# Reshaping a minibinder for an Apilactobacillus cysteine hydrolase

The starting design is a helical minibinder of 63 residues, modelled against a YiiX/YebB-like N1pC/P60 family cysteine hydrolase from Apilactobacillus. It sits across a mix of target helices and loops, with its second helix at the center of the interface.

Target sequence: MRNGDLLFVRSKNSKLEQMIADSTSQKHDYTHVGILIDKHVVNATTKYGCIKESLDEFISEQKAPIDIFRIMNKRIDFDLIRQRAEAMLGLPYNHSFLQANKGLYCSELITEIFKDYHIFQLEPLKFGTGEQVKYWEQYYQKLGLTLPKDELGSSPNSLVDSDKLKFVETIKKAG

Starting binder: FVEFTEEQLERLRRIFESNGVPFDAERTEFAFELKGFEEFEEFEEFLRRRLKNPEERERLFSY

Folding the sequences together gives this model.
Amino acid sequence: MRNGDLLFVRSKNSKLEQMIADSTSQKHDYTHVGILIDKHVVNATTKYGCIKESLDEFISEQKAPIDIFRIMNKRIDFDLIRQRAEAMLGLPYNHSFLQANKGLYCSELITEIFKDYHIFQLEPLKFGTGEQVKYWEQYYQKLGLTLPKDELGSSPNSLVDSDKLKFVETIKKAG
Amino acid sequence: FVEFTEEQLERLRRIFESNGVPFDAERTEFAFELKGFEEFEEFEEFLRRRLKNPEERERLFSY
């Protein structure tokens, strides 16, 4: 692994995590993503907002294998990426998934770090079908909102589909 | 969405009240879901730590 690599995880410990995976892709079931910065992972977490934790600590917290992807763009200025990631530390988690709102959700952190590099394309938010849509309608109702329509955003599963990413390796859990 | 038992709600109520914070069962159950907790005991300990700090209290329910 090297600086700027993206760590994709399949943590499905909560109903929210399960709905994210089920609603956002048919091919993948990722629920969270972080970025490697100087042997640490920077990620937006629902519990603690935007934090930096050691790579070893991040790995130990995961129950499933971690997939590592690398951005195949040689023009990336890593000093800028580090600066952007560090400037985001301490921001709250964006539970609405609306990018106009304060805070960052997990994939939003990644797209904001790389926004000028054209790595990722924002897409309308996906809420699945049937039971998934009902879950999200209730979710937004409890936030005092209605289910957003045509709002652009991302998910771990939309990021991993970028043609600018290359699979690097899978980290298996020591168990 | 999670619904805590009466025993769980009473345990949480005591934590909120011991820190001078009003307890709202529905908001607290939603926070469990939003924060992605799997285990009640993990969430209980999280709240014990967070409610001691006035700044963290405000962030706890900010959505």
């Amino acid at each position: 692994m090297r600086n700027g690599d993206l760590l994709f995880v399949r943590s499905k410990n909560s109903k929210l995590e399960q709905m994210i995976a089920d609603s956002t892709s048919q091919k993948h079931d990722y629920t969270h993503v972080g970025i490697l910065i100087d042997k640490h992972v920077v990620n937006a977490t629902t519990k603690y907002g935007c934090i930096k934790e050691s790579l070893d600590e991040f790995i130990s917290e995961q129950k499933a294998p971690i997939d590592i992807f690398r951005i195949m763009n040689k023009r990336i200025d890593f000093d800028l990426i580090r600066q952007r990631a560090e400037a985001m530390l301490g921001l709250p988690y964006n539970h609405s998934f609306l990018q106009a709102n304060k805070g960052l959700y997990c994939s939003e952190l990644i797209t904001e770090i790389f926004k000028d590099y054209h790595i990722f394309q924002l897409e309308p938010l996906k809420f699945g079908t049937g039971e998934q849509v009902k879950y999200w309608e209730q979710y937004y109702q409890k936030l005092g909102l209605t289910l957003p329509k045509d709002e652009l955003g991302s998910s771990p599963n939309s990021l991993v589909d970028s043609d600018k990413l290359k699979f690097v390796e899978t980290i298996k859990k020591a168990g | 969405f999670v619904e805590f038992t009466e025993e769980q709600l009473e345990r949480l109520r005591r934590i909120f009240e011991s820190n001078g914070v009003p307890f709202d069962a529905e908001r607290t159950e939603f926070a469990f879901e939003l924060k992605g907790f799997e285990e009640f005991e993990e969430f209980e300990e999280f709240l014990r730590r967070r409610l001691k700090n006035p700044e963290e209290r405000e962030r706890l329910f900010s959505y």

On one side, the binder's F1 lies against target Y135, Q138, Y139 and K142, and binder F30 against target K142 and L143. Along the second helix, E33 meets target K15 and Y135, L34 meets target H95 and Y139, and K35 meets target T46 and K47. Binder F37 and E42 also reach K47, while binder E38 contacts target N13 and K63. From the third helix, F46 and R50 lean on target Y48, and the binder's final residue, Y63, rests by target H95 and L143.

Every structure here, and every verdict on whether binding rises, falls or holds, is computed rather than measured. Each variant is built on and compared with the parent sequence, meaning the best design up to that point.

## 1. E42N

The E42N variant is predicted to underperform the parent sequence. Binder E42, in the third helix, forms a salt bridge with target K47. Asparagine is shorter and neutral, and with it the binder has no reliable modelled placement. The charge pair may help hold this version of the interface together, so E42 stays.

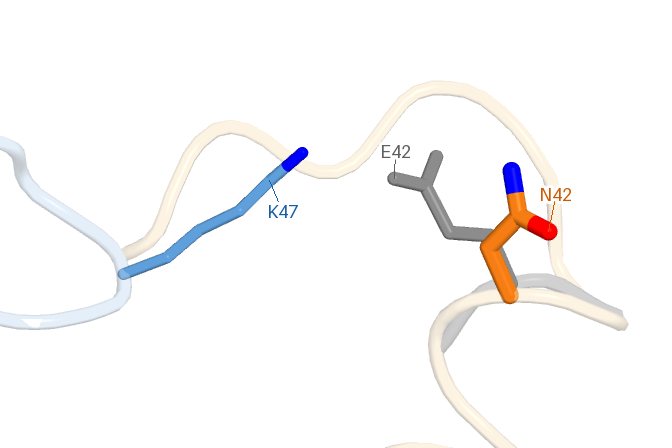
E42N beside target K47, with the old side chain in gray, the new one in orange and target residues in blue. Each close-up shows one of several predicted models, with close polar atoms joined by dashes; only those that persist from model to model count as bonds in the text.

## 2. F37Y

If the binder takes on F37Y, its engagement with the target is expected to weaken. Binder F37 sits in the loop after the second helix and leans on target K47, whose long hydrocarbon stem can suit an aromatic ring. Tyrosine adds only a hydroxyl, yet the binding mode becomes uncertain. That polar group may lack room or a partner, though the contacts do not settle it.

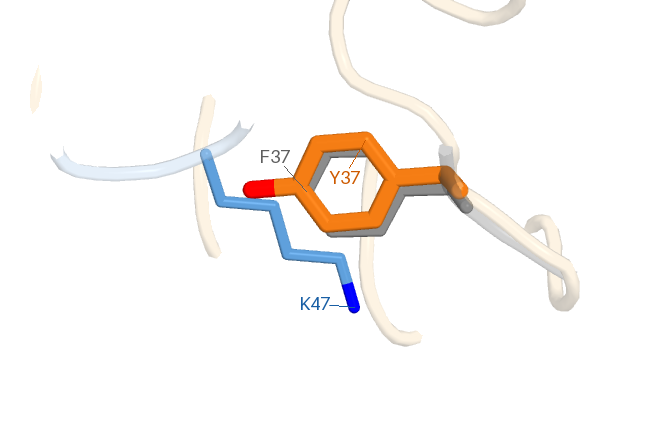
F37Y with target K47.

## 3. E33A

The binder bearing E33A is predicted to stick less well than the parent sequence. From the second helix, binder E33 lies along target K15 and hydrogen-bonds to target Y135. Alanine has neither the reach nor the polar tip for this, which plausibly explains why no dependable complex emerges.

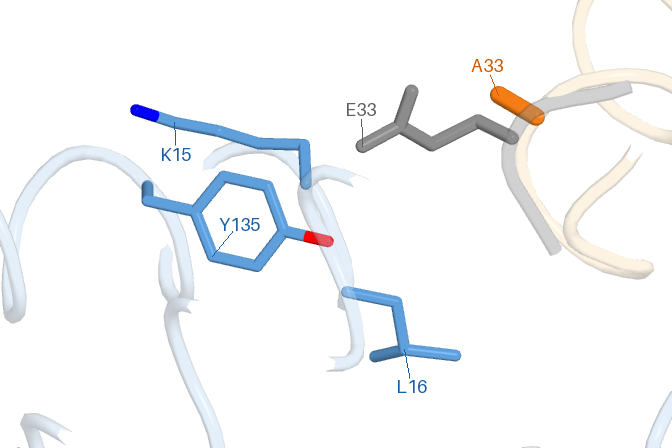
E33A with target K15, L16 and Y135.

## 4. K35E

In the computed comparison, K35E looks like a worse binder than the parent sequence. Binder K35 rests against target T46 and K47 and makes a backbone hydrogen bond to T46. A glutamate might seem a natural partner for K47, but the variant finds no convincing position. One possibility is that more negative charge is unwelcome so near the binder's own acidic residues, such as E38 and E42.

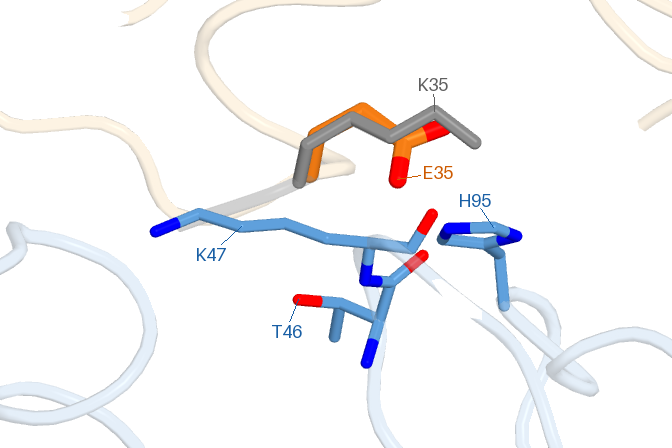
K35E with target T46, K47 and H95.

## 5. S62M

With S62M, the binder is expected to bind about as tightly as before. Binder S62, in the C-terminal tail, only grazes target H95 and K102, and methionine merely brushes H95. A larger hydrophobic side chain apparently finds little to bury here, and the replacement is not carried forward.

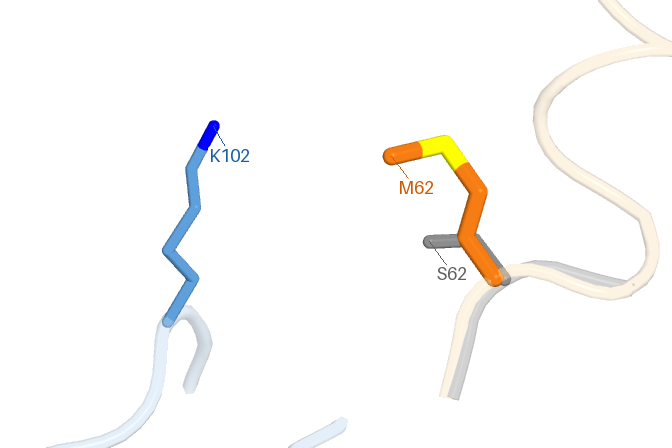
S62M with target K102.

## 6. F1R

Checked in silico, F1R looks like a downgrade. The ring of binder F1 spreads across target Y135, Q138, Y139 and K142, whereas arginine keeps only a glancing contact with K142. Elsewhere, binder E33 gains a salt bridge to K142 and binder E38 loses its bridge to target K63. The likely cost is the lost cover over the target's tyrosines, perhaps compounded by placing a positive charge near a lysine.

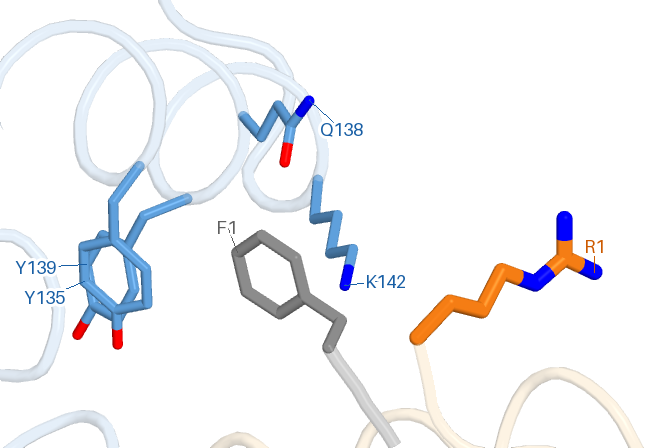
F1R with target Y135, Q138, Y139 and K142.

## 7. K35D

Set against the parent sequence, K35D is predicted to fall short. Aspartate is shorter than the lysine that lies along target T46 and K47, and the binder's position is again unresolved. Both acids have now fared poorly here, suggesting that negative charge is a poor fit at either length.

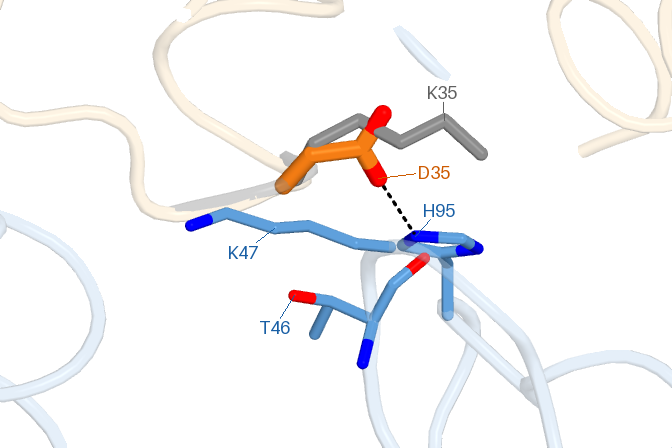
K35D with target T46, K47 and H95.

## 8. L34I

Should the binder take on L34I, the prediction is for stronger engagement. Leucine and isoleucine at this second-helix position both nestle against target H95 and Y139, so the contacts alone do not explain the gain. Isoleucine branches closer to the backbone and may fit the space by those rings more snugly. This variant becomes the parent sequence.

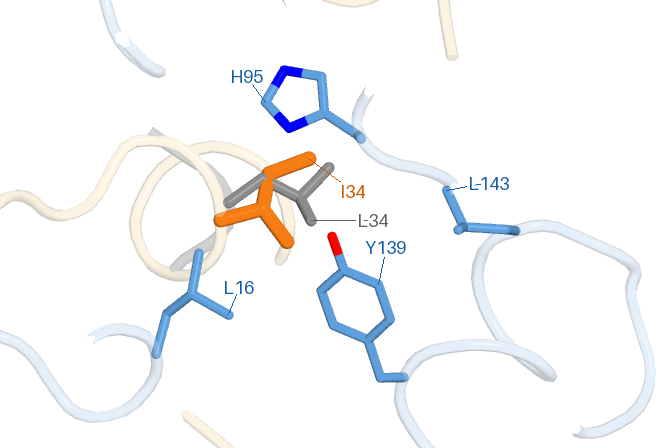
L34I with target L16, H95, Y139 and L143.

## 9. I34H

The binder carrying I34H is predicted to stick far worse than the parent sequence. Binder I34 offers target H95 and Y139 a compact, nonpolar surface. Histidine is flat and polar, with nitrogens that need hydrogen-bond partners, and the modelled complex becomes unreliable. A mismatch in both shape and polarity is a reasonable reading.

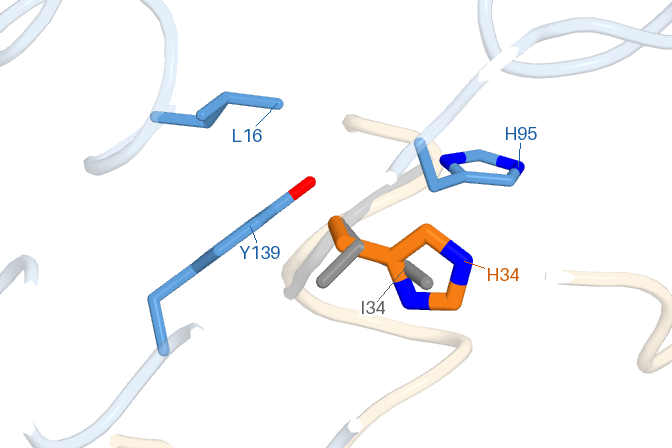
I34H with target L16, H95 and Y139.

## 10. F30R

The F30R variant looks, by prediction, like a much worse binder than the parent sequence. Binder F30, in the second helix, covers target K142 and L143. Arginine would bring a positive charge up to a lysine and a leucine, neither of which can compensate it. That probably accounts for the absence of a trustworthy binding mode.

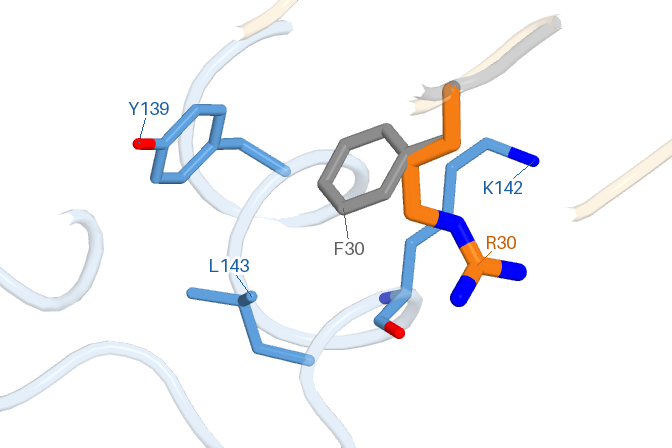
F30R, laid onto the earlier design's pose, with target Y139, K142 and L143.

## 11. F30Y+I34V+E38M

With F30Y+I34V+E38M, the binder is expected to bind far less tightly. Tyrosine adds a hydroxyl to the ring that faces target K142 and L143. Valine trims the side chain beside target H95 and Y139, and methionine removes the acid near target N13. The variant cannot be placed with any certainty, and since the replacements arrive together, none can be singled out as the cause.

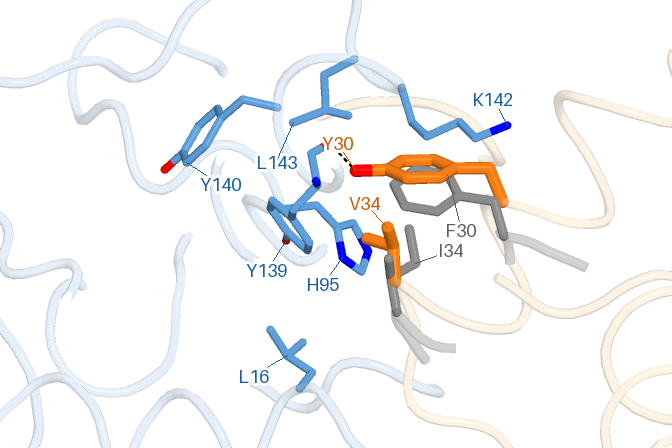
I34V and F30Y with target L16, H95, Y139, Y140, K142 and L143.

## 12. F1I

Computationally, F1I comes out as a step down. Isoleucine at the binder's N-terminus still reaches target Q138 and K142 but loses phenylalanine's contacts with target Y135 and Y139. Together with F1R, this suggests that hydrophobicity alone is not enough and that a broad ring suits those tyrosines better.

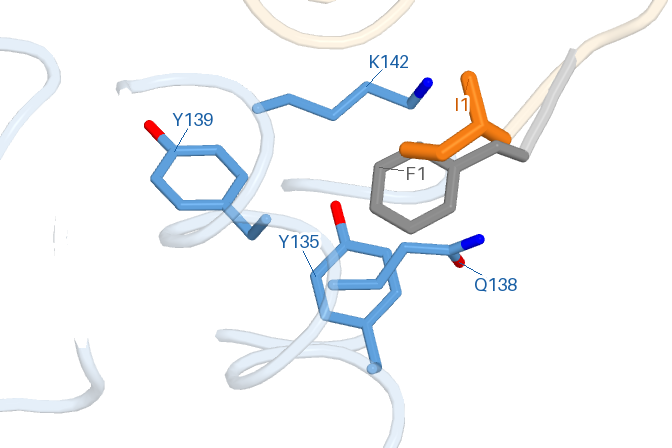
F1I with target Y135, Q138, Y139 and K142.

## 13. I34E

The parent sequence is predicted to outperform I34E. Glutamate keeps contact with target H95 and makes a backbone hydrogen bond to it, but lets go of target Y139. Binder E33 settles against target Y135, while binder Y63 loses touch with H95. As with histidine, a polar side chain seems a poor substitute for isoleucine, and the new hydrogen bond does not make up the difference.

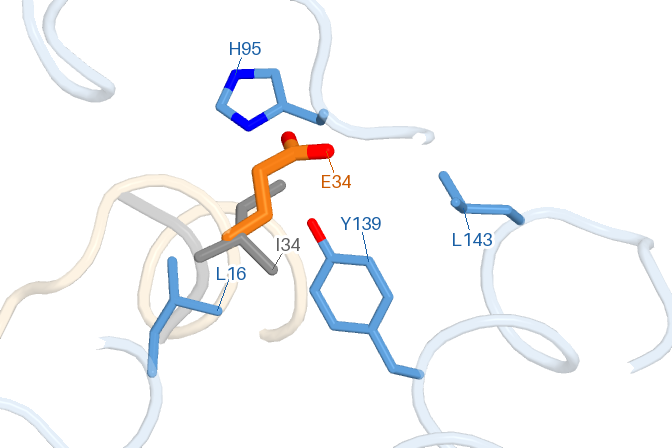
I34E with target L16, H95, Y139 and L143.

## 14. K35Y

If the binder takes on K35Y, its modelled engagement with the target is enhanced. Tyrosine keeps lysine's contacts with target T46 and K47 and also reaches target H95. The backbone hydrogen bond to T46 is joined by one to K47, and neighboring binder G36 forms its own backbone bond to K47.

A neutral ring appears to fill this spot better than a charged chain of either sign. Binder E42 loses its salt bridge to K47, so that pair seems dispensable once the backbone grips the loop. The variant becomes the parent sequence.

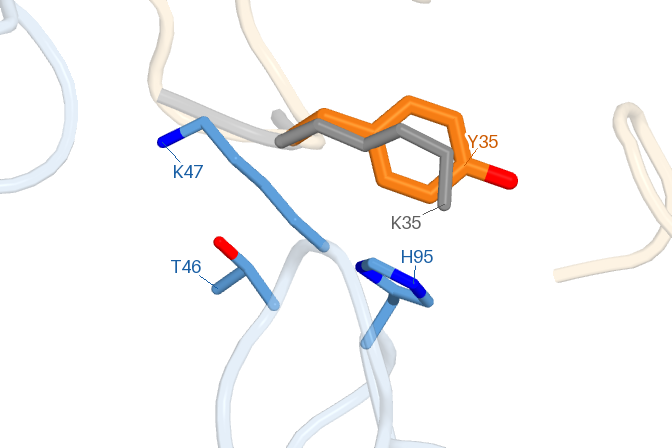
K35Y with target T46, K47 and H95.

## 15. F1M+I34L+Y35K

The binder bearing F1M+I34L+Y35K is predicted to stick far worse than the parent sequence. Methionine lies against target Y135, Q138 and Y139 but misses K142. Leucine keeps target H95 and Y139 but not L143, which I34 reaches in the current parent sequence. Lysine gives up side-chain contact with target T46 and H95, and the backbone bonds from binder positions 35 and 36 to target K47 disappear as the E42 salt bridge returns.

Undoing two earlier gains probably explains much of the drop, and the effect of F1M cannot be separated from theirs.

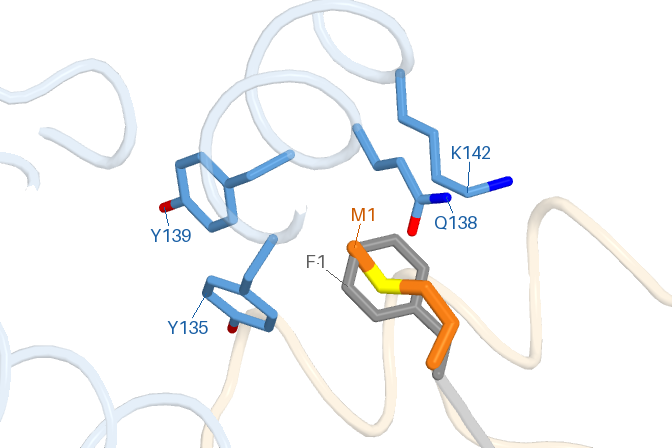
F1M with target Y135, Q138, Y139 and K142.

## 16. G36A+E38D+R49K

The G36A+E38D+R49K variant looks like a better binder than the parent sequence in the calculations. In the binder's loop, A36 keeps glycine's backbone bond to target K47 and adds contact with target L16 and T46. The shorter D38 touches target S14 as well as N13. Position 49, in the third helix, has no lasting target contact as either arginine or lysine.

Binder E33 also gains a hydrogen bond to the backbone of target L16, while binder E26 loses a salt bridge to target K142. A closer fit of the loop is a plausible explanation, though no replacement is tested alone. All three enter the parent sequence.

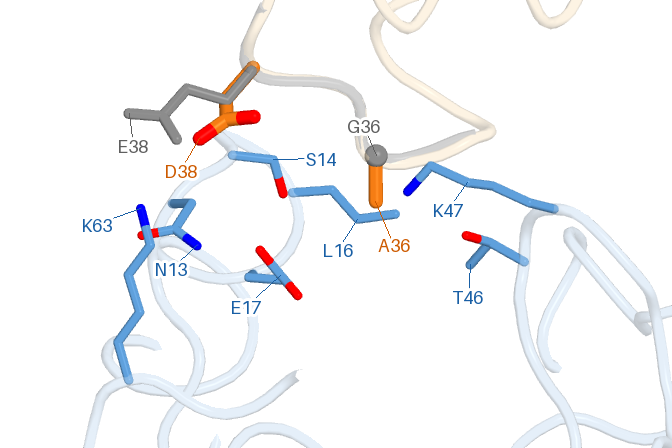
G36A and E38D with target N13, S14, L16, E17, T46, K47 and K63.

## 17. F30G+F37M+F46Y

With F30G+F37M+F46Y, the binder is expected to bind much less tightly. In the parent sequence, binder F30 covers target K142 and L143, and binder F37 and F46 both lean on target K47. None of the new residues holds a stable contact. The binder shifts, and its E33 loses target K15, L16 and Y135.

Glycine removes a ring and tends to loosen a helix, so it is a natural suspect, but the blame cannot be divided among the three. The parent sequence stands.

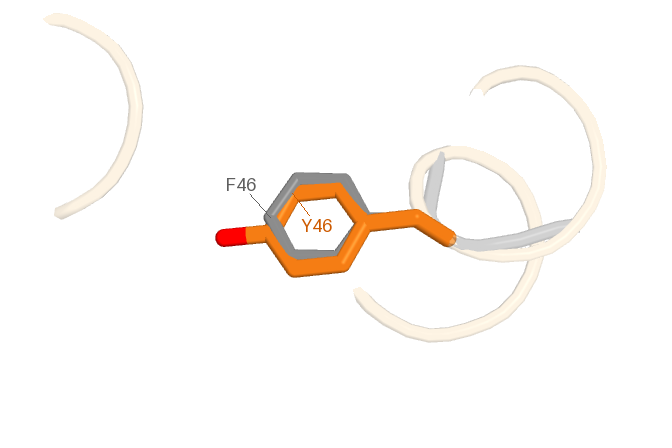
F46Y, with the old binder laid onto the new pose and no target residue close enough to be drawn.

## The final design

The best design overall is variant 16, which carries L34I+K35Y+G36A+E38D+R49K relative to the start. It is predicted to bind far better than the starting design, and its interface is modelled with confidence.

Final binder: FVEFTEEQLERLRRIFESNGVPFDAERTEFAFEIYAFDEFEEFEEFLRKRLKNPEERERLFSY

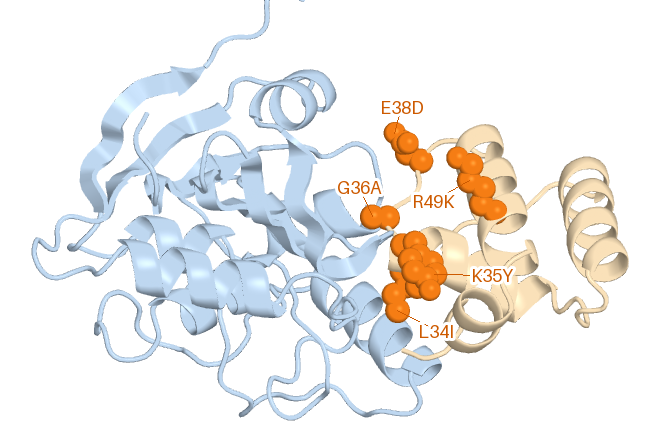
The final complex, with the target in pale blue, the binder in pale orange and the side chains that differ from the start as orange spheres.

## What this target wants from a binder

Over the target surface formed by Y135, Q138, Y139, K142 and L143, the predictions favor phenylalanine at binder positions 1 and 30. Between target H95 and Y139, they favor a branched, nonpolar residue at position 34, with isoleucine the best tried. Binder E33 supplies the long polar side chain that reaches target Y135 and the backbone of L16.

At the target's T46 and K47 loop, the favored arrangement is tyrosine at binder position 35 and backbone hydrogen bonds from positions 35 and 36. Binder F37 and F46 flank K47, and R50 bonds to its backbone. A small A36 and a short, acidic D38 fit nearby, although their support comes only from a combined variant. Position 62 seems to offer little.

The predictions argue against arginine at binder positions 1 or 30, isoleucine at 1, polar residues at 34, acids at 35, tyrosine at 37 and trimming E33 to alanine. Removing the charge of E42 also hurts in the starting design, but later gains come despite lost salt bridges. Overall, the models favor close-fitting rings and nonpolar side chains, supported by backbone hydrogen bonds.